Changing a minibinder for the head-tail joining protein

The target was the head-tail joining protein, or possibly one domain of it: MSGAQIAAEVNAALAEASIATGDGVLTVTLLQPAVQPMSPWDSPAGAPIEHEVNAVISDYPLSMIDDTLIRQGDKRIMVSATGPAPKVNWRVISGGVNYAILRVREIGPGGVALYYELQARV

The starting design was a minibinder of 91 residues: SELAKEIVEDLLERLRELVKEMKEMSKEGGEYGPDPVTALIMFEVPFRIAKKYAKDNPELLKEAEKLQKEYLKYLPKYIRAKRRAARRRNQ

Predicted structure:
């Protein structure tokens, strides 16, 4: 039993839930920014890297919204761990909307990501 | 296995936090925004995986089932109806 097998099971469960509900699970794009050059006279960085993953995008409960940590309009996104580990400064693109990733929480025992939970903002 | 136990424990830790959140929301009449069915998936998938990997550990399975009953207790009624309909289609 490996972490990759279990992450694949979580991803399969997401896809299965999408079929059952008729919606709710989306294929989203994780936009990985290009690596910055080490110096200003180097060639410009390449294009951002796009990764398609299964995700669920939800709002935060209204009781959790404040003006410091969680703002109105912030999304809580459950992302399959079958792709790269998302990071702060990456983007999530869904339905033409581009969200900045503000916080990433890895769910799973150390070194074994089952899925990620993101806080994201337009 | 030891990995299975750690997986279940980590999922239950997150699920306890989410169920506490739902309990607070149920007291205040809150909602998960315009598509509450997506919030359902964020609970149902981790519960399914946790129970699968707890099947050979009766104590962990009992904890997962107890937490799932608590989750269902606080689940808003309109979401419960959608959950029952979805489960019937998948049987």
């Amino acid at each position: 039993m490996s972490g990759a097998q279990i992450a694949a099971e979580v991803n399969a469960a997401l896809a299965e839930a999408s079929i059952a509900t008729g919606d709710g699970v989306l294929t989203v794009t994780l936009l990985q920014p290009a690596v910055q050059p080490m110096s200003p006279w180097d060639s410009p960085a390449g294009a951002p890297i796009e990764h398609e993953v299964n995700a669920v995008i939800s709002d935060y409960p209204l009781s959790m919204i404040d003006d410091t940590l969680i703002r109105q309009g912030d999304k809580r996104i459950m992302v399959s761990a079958t792709g790269p580990a998302p990071k702060v400064n990456w983007r999530v693109i869904s339905g033409g909307v581009n969200y900045a990733i503000l916080r990433v929480r890895e769910i799973g025992p150390g070194g074994v990501a089952l899925y990620y939970e993101l806080q994201a903002r337009v | 296995s030891e990995l299975a136990k750690e997986i279940v424990e980590d999922l239950l830790e997150r699920l306890r936090e989410l169920v506490k959140e739902m309990k607070e929301m149920s007291k205040e009449g809150g909602e998960y925004g315009p598509d509450p069915v997506t919030a359902l998936i964020m609970f149902e998938v981790p519960f399914r995986i946790a129970k699968k990997y707890a099947k050979d550990n009766p104590e962990l399975l009992k904890e997962a089932e107890k937490l799932q009953k608590e989750y269902l207790k606080y689940l808003p009624k309109y979401i419960r109806a959608k959950r029952r309909a979805a489960r019937r289609r998948n049987q």

All structures and outcomes here come from computer predictions, not from measurements.

The first round tried I41T, and the predicted effect was neutral. Ile41, on the binder's second helix, had rested against the target's Ala17, Gly24, Val25 and Val56. The smaller, more polar threonine kept only Val56. Giving up that much nonpolar contact might have been expected to cost something, but this position apparently had room to spare. The starting design stayed in place.

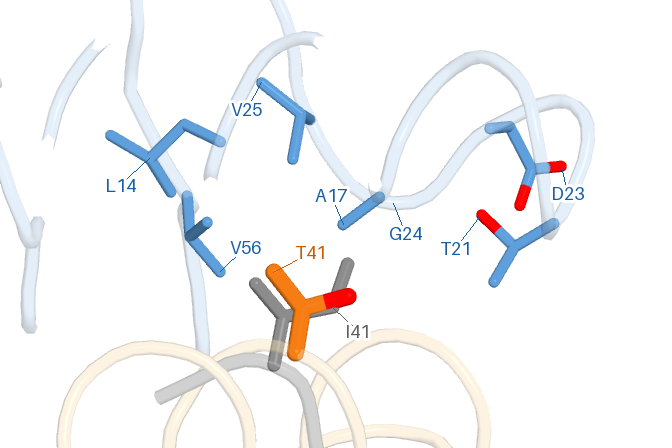
I41T near the target's Ala17, Gly24, Val25 and Val56, with the old side chain in gray, the new one in orange and target residues in blue. Here and below, any dashes link polar atoms that lie close in one sampled model; only those that persist from model to model count as bonds in the text.

Round two made the change L3V, which was far inferior by the score. Leu3, at the beginning of the binder's first helix, had leaned on the target's Met1. With valine there, the complex could not be placed reliably, so there were no new contacts to compare. Valine is shorter than leucine and less comfortable in a helix, either of which may have mattered, but one small contact hardly explains so large a drop.

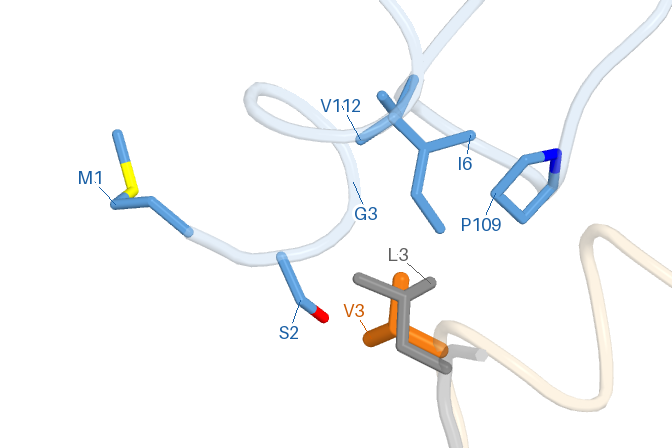
L3V with the target's Met1, Ile6, Pro109 and Val112.

Next came T38K, and its predicted effect was positive. Thr38, on the binder's second helix, had touched the target's Val56. Lysine reached instead to Leu26 and formed a salt bridge with Asp23, in a target loop. Elsewhere, the binder's Leu3 picked up the target's Ile6, while its Ile41 let go of Gly24 and Val25. A plausible reading is that a longer side chain suited this spot, with a carbon stem to lie along the surface and a polar tip to meet the loop. The T38K variant became the best design so far.

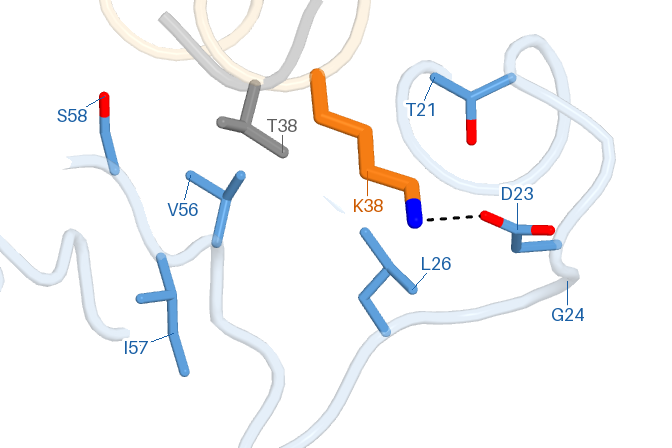
T38K among the target's Asp23, Leu26 and Val56.

E21G, in round four, was inferior by the score. Glu21, on the binder's first helix, had formed a salt bridge with the target's Arg76 and lain against Pro61 and Met64. Glycine has no side chain and kept none of this. The binder's Lys38 also lost its bridge to Asp23, and new contacts from its Glu28 and Tyr32 around the target's Leu62 did not compensate. The likely costs were the missing charge pair and packing, along with glycine's tendency to loosen a helix.

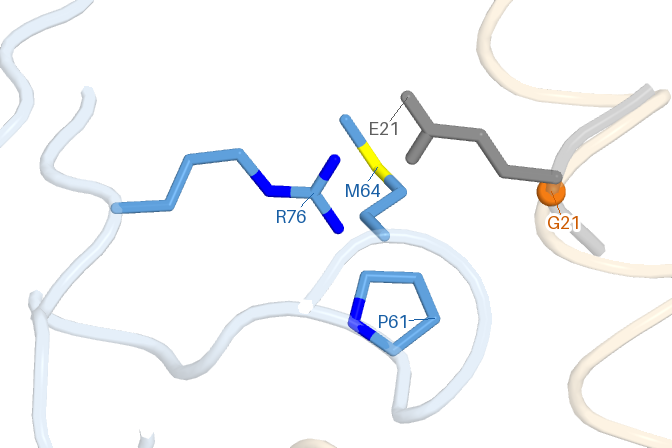
E21G beside the target's Pro61, Met64 and Arg76.

With K52R, the score was essentially unchanged. Lys52, on the binder's second helix, had paired with the target's Glu9, and arginine preserved that salt bridge while adding some packing against the same residue. The binder's tail also gained contacts with the target's Ile19 and Thr21. One positive side chain seemed to serve as well as the other, and lysine was retained.

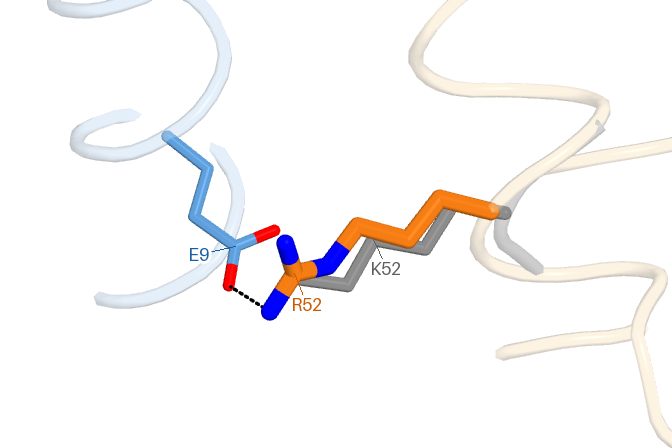
K52R and the target's Glu9.

Round six tested R48A, with a neutral predicted effect. Arg48, one helical turn before Lys52 in the binder, had touched the target's Ala13 and made a salt bridge with Glu16. Alanine had no lasting contact with the target. The binder's Lys38 lost its bridge too, while Asp10 and Glu28 gained hydrogen bonds to the target's backbone. Those gains may have offset the losses, or the bridges may have been worth little, as is common when water competes for the charges.

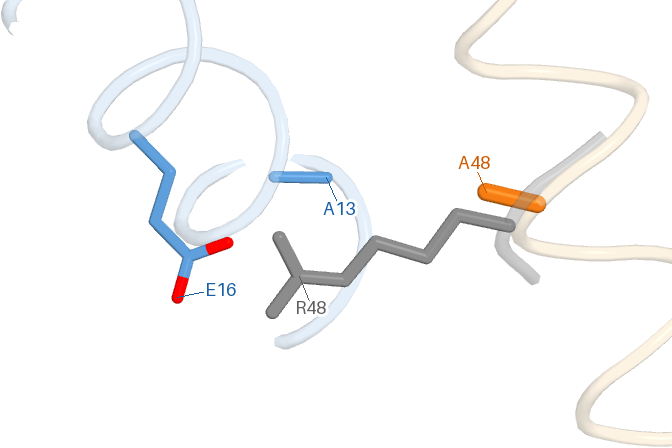
R48A facing the target's Ala13 and Glu16.

The combination E6I+K38Q+K52N came out level with the best design so far. On the binder's first helix, Ile6 lay against the target's Pro109, just as Glu6 had. Gln38 exchanged lysine's contacts with Asp23 and Leu26 for packing on Val56 and Ser58, and Asn52 only grazed Glu9. Two salt bridges disappeared without a net penalty, although new hydrogen bonds elsewhere, to the target's Gly108 and Ser63, may have helped. The individual effects could not be separated, and none of these changes was kept.

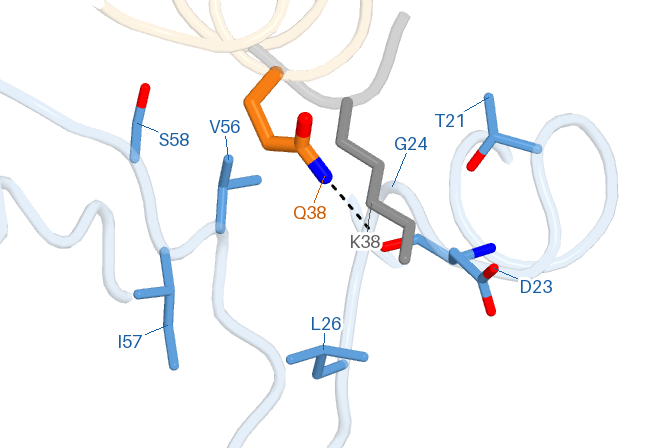
K38Q with the target's Asp23, Leu26, Val56 and Ser58.

In round eight, E44L proved superior by the score. Neither glutamate nor leucine at this position on the binder's second helix had a stable contact with the target, so direct contacts did not explain the gain. Elsewhere, the binder's Ala4 met the target's Met1, Glu24 hydrogen-bonded to Ser63, and Tyr32 settled against Leu62, while a few other packing contacts faded. Leucine favors helices, and it may have steadied this one or helped by removing a negative charge near an acidic stretch of the target. The best design so far now carried T38K+E44L.

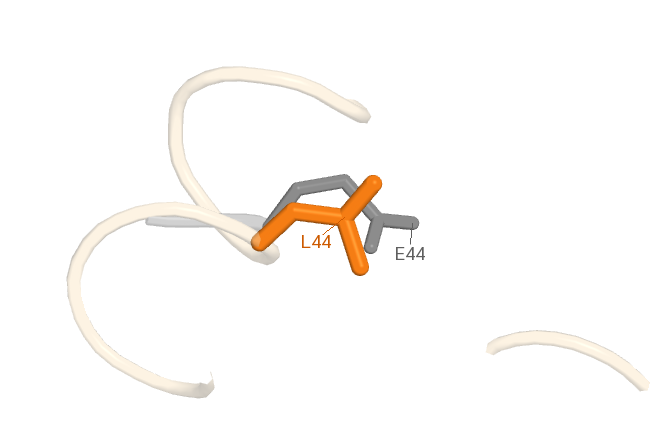
E44L, with no target residue near enough to be drawn.

R48I followed and made no appreciable difference to the score. Isoleucine stayed in contact with the target's Ala13 and Glu16, but could not reproduce arginine's salt bridge. Small packing contacts came and went elsewhere, with the binder's Leu40 replacing Val37 against the target's Thr21. As with alanine, binder position 48 appeared able to do without a charge.

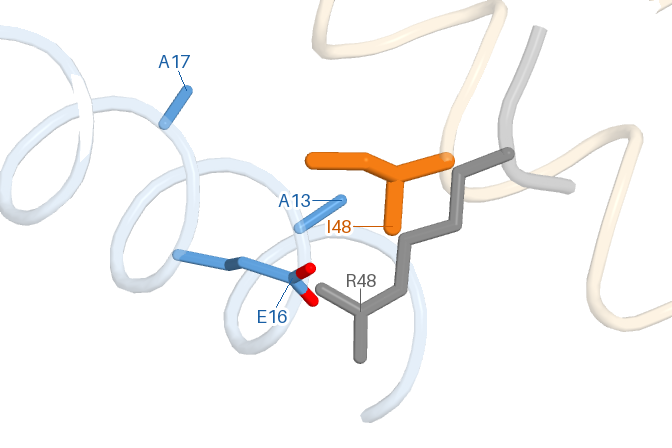
R48I alongside the target's Ala13, Glu16 and Ala17.

The predicted effect of E24I in round ten was neutral. Glu24, on the binder's first helix, had accepted a hydrogen bond from the target's Ser63. Isoleucine cannot do that with its side chain, and it only brushed the serine. The bond therefore seemed to contribute little, and a nonpolar replacement offered no advantage.

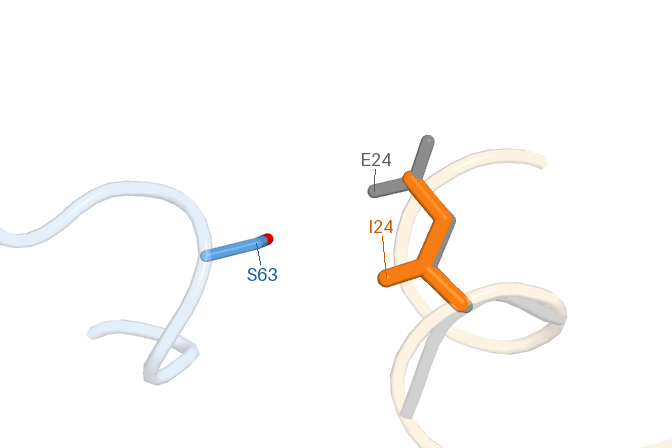
E24I next to the target's Ser63.

Round eleven combined D10V+E24I+M42F and was neither superior nor inferior by the score. Asp10, on the binder's first helix, had hydrogen-bonded to the backbone of the target's Gly108; valine lost that bond but packed against both Gly108 and Pro109. Ile24 again gave up the bond to Ser63. On the second helix, Met42 had sat on the target's Val56, Arg76 and Met78, and phenylalanine extended this footprint to Ser58, Ile77 and Glu117. Broader packing might have been cancelled by lost hydrogen bonds, or each change might have mattered little. The set was not carried forward.

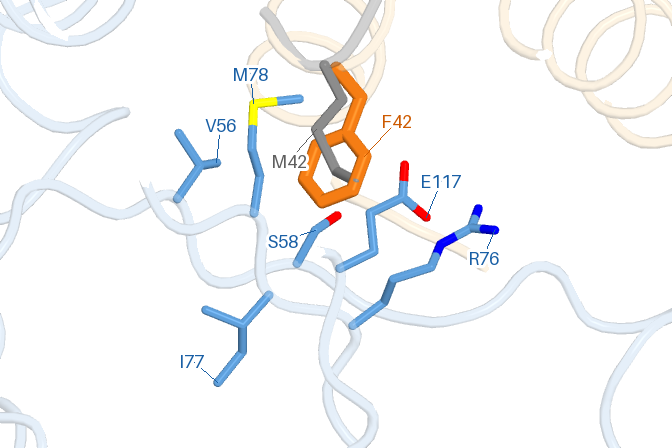
M42F against the target's Val56, Ser58, Arg76, Ile77, Met78 and Glu117.

Y32R left the score about where it was. Tyr32, in the loop between the binder's first two helices, had lain against the target's Leu62 and Gln72. Arginine held on to Leu62 and made a hydrogen bond to Gln72. Both side chains combine a nonpolar portion with a polar end, which probably let them do similar jobs.

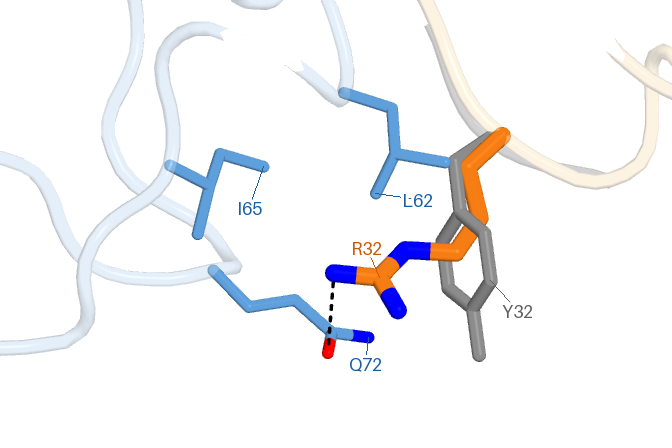
Y32R near the target's Leu62, Ile65 and Gln72.

Round thirteen tried R48Q, whose predicted effect was negligible. Glutamine made only glancing contact with the target's Ala13 and Glu16, where arginine had supplied packing and a salt bridge. Small, hydrophobic and neutral polar replacements had now all been tolerated at binder position 48, suggesting that the bridge to Glu16 was dispensable.

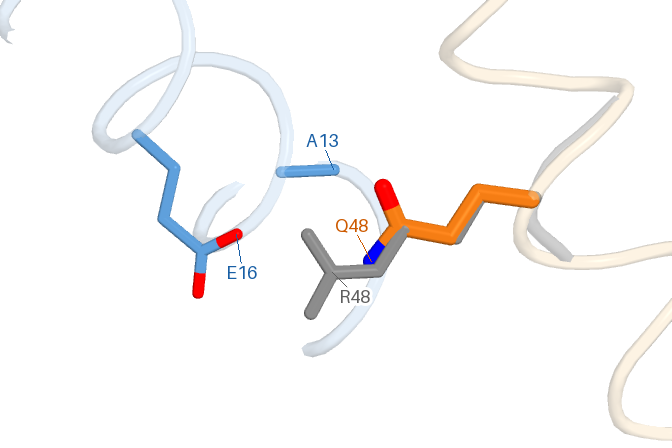
R48Q opposite the target's Ala13 and Glu16.

For A4R, the outcome was a tie with the best design so far. Ala4, early in the binder's first helix, had touched the target's Met1. Arginine found no regular partner, and the binder's Met42 slipped away from the target's Val56. The long, charged side chain was presumably accommodated by the surrounding water, and the contact with Met1 seemed to count for little.

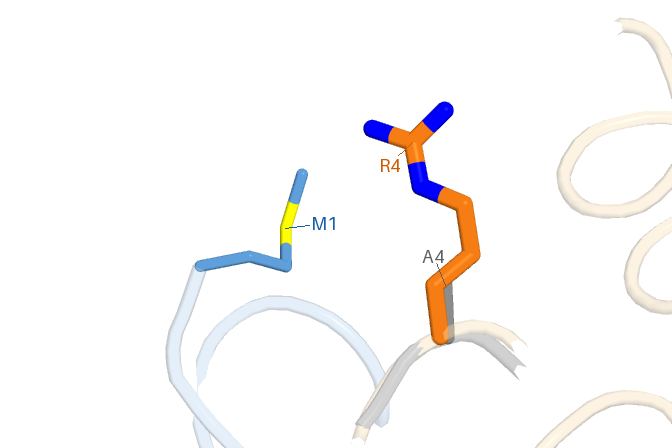
A4R and the target's Met1.

The change in round fifteen, E28F, had a neutral predicted effect. Glu28, in the binder's loop after the first helix, had only skimmed the target's Leu62 and Ser63. Phenylalanine made no persistent contact at all. An aromatic ring generally needs a surface to lie against, and it apparently found none on the target here.

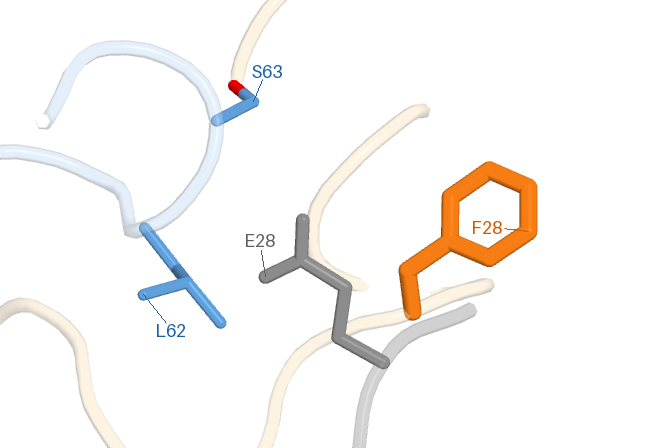
E28F by the target's Leu62 and Ser63.

R14Y was on a par with the best design so far. Arg14, on the binder's first helix, had a mixed environment: it formed a salt bridge with the target's Glu117 but sat close to the like charges of Arg76 and Arg105. Tyrosine removed that repulsion, hydrogen-bonded to Glu117, and packed against it as well as Arg105, Ile107 and Tyr115. Meanwhile, the binder's Lys38 lost the hydrogen bond it had by then formed with the backbone of the target's Ile57. The gains and losses may have balanced, and arginine stayed.

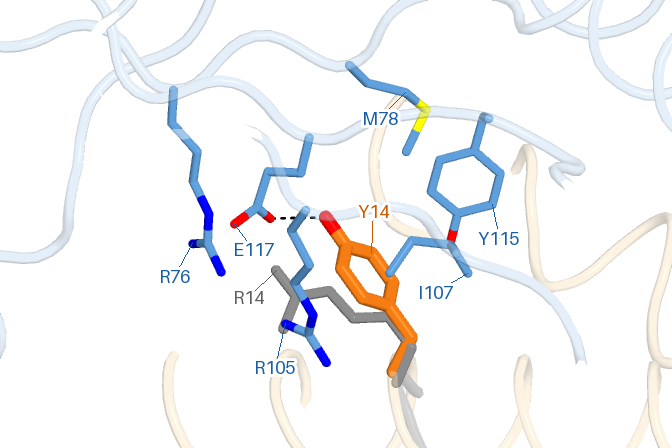
R14Y surrounded by the target's Arg76, Arg105, Ile107, Tyr115 and Glu117.

Round seventeen brought together A4F+R14Q+K52I, and the predicted effect was strongly negative. Beforehand, the binder's Ala4 had touched the target's Met1, while Arg14 and Lys52 had formed salt bridges with Glu117 and Glu9. Afterwards, no trustworthy arrangement of the complex emerged. Each position had tolerated a different substitution earlier, so none could be singled out. Losing both bridges while adding two bulky hydrophobic side chains may have been too much at once, but there were no new contacts to confirm this.

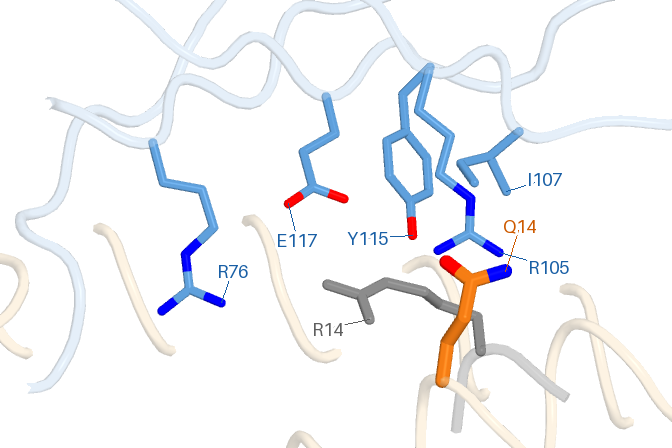
R14Q amid the target's Arg76, Arg105, Ile107, Tyr115 and Glu117.

V37K+M42F+L72M, in round eighteen, was superior by the score. Val37, on the binder's second helix, had rested on the target's Thr21, whereas lysine only lightly touched Thr21, Gly22 and Asp23. Phe42 again covered more of the target's strands than methionine had, adding Ser58, Ile77 and Glu117 to Val56, Arg76 and Met78. Position 72, on the binder's third helix, stayed out of regular contact with the target as either leucine or methionine.

The binder's Lys38 also recovered its salt bridge with the target's Asp23, giving up the bond to Ile57, and Leu40 came to rest on Thr21. Wider aromatic packing and more positive charge near Asp23 could both have helped. However, M42F had already appeared in a neutral combination and was never tested alone, so the credit belonged to the set. All three changes were kept.

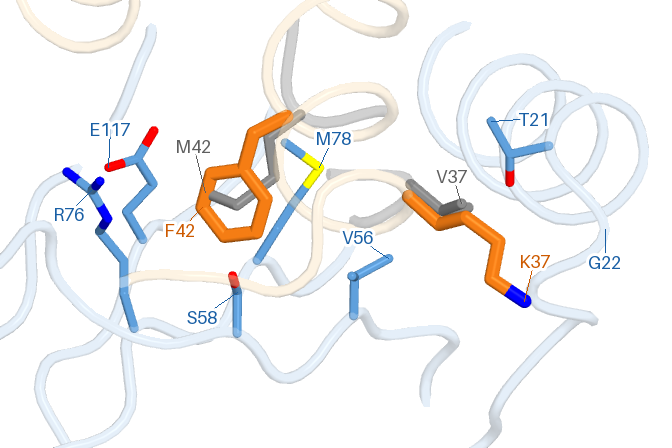
M42F and V37K with the target's Thr21, Gly22, Val56, Ser58, Arg76, Met78 and Glu117.

The overall best design carried V37K+T38K+M42F+E44L+L72M. It was far superior to the starting design by the score, and its interface was predicted with confidence.

Its sequence was: SELAKEIVEDLLERLRELVKEMKEMSKEGGEYGPDPKKALIFFLVPFRIAKKYAKDNPELLKEAEKLQKEYMKYLPKYIRAKRRAARRRNQ

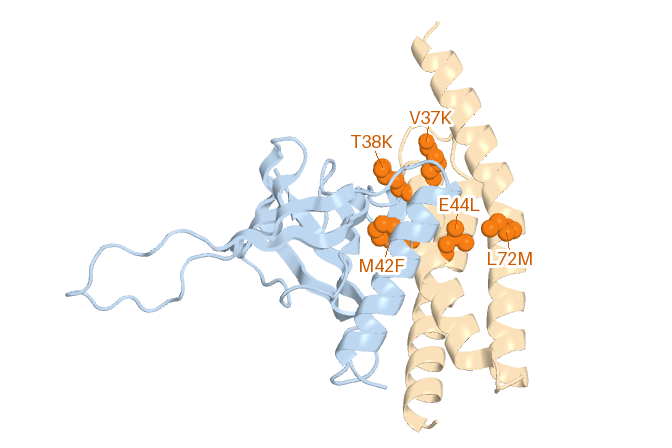
The whole final complex, with the target in pale blue, the binder in pale orange and the side chains that differ from the start as orange spheres.

Against this target, the predictions favored a mostly nonpolar face on the binder's second helix. In the final model, the binder's Ile41, Phe42, Val45 and Ile49 covered a patch that included the target's Val10, Ala13, Leu14, Ala17, Val56, Met78 and Tyr115. Leucine was preferred to glutamate at binder position 44 and ended up against the target's Ala17. Lysine was preferred to threonine at position 38, within reach of the target's Asp23, though glutamine was tolerated there in combination. Phe42, Lys37 and Met72 were supported only as a group.

On the first helix, the predictions favored keeping the binder's Glu21 opposite the target's Arg76. The final model also paired the binder's Glu17 with the target's Arg105, a bridge that was never tested. Binder position 14 accepted arginine or tyrosine, both able to engage the target's Glu117, and position 52 accepted lysine or arginine opposite Glu9. Positions 24, 28, 32 and 48 tolerated the replacements tried, and adding hydrophobic side chains at 24, 28 or 48 brought no gain. The changes the predictions argued against were valine in place of Leu3, glycine in place of Glu21, and the combination A4F+R14Q+K52I.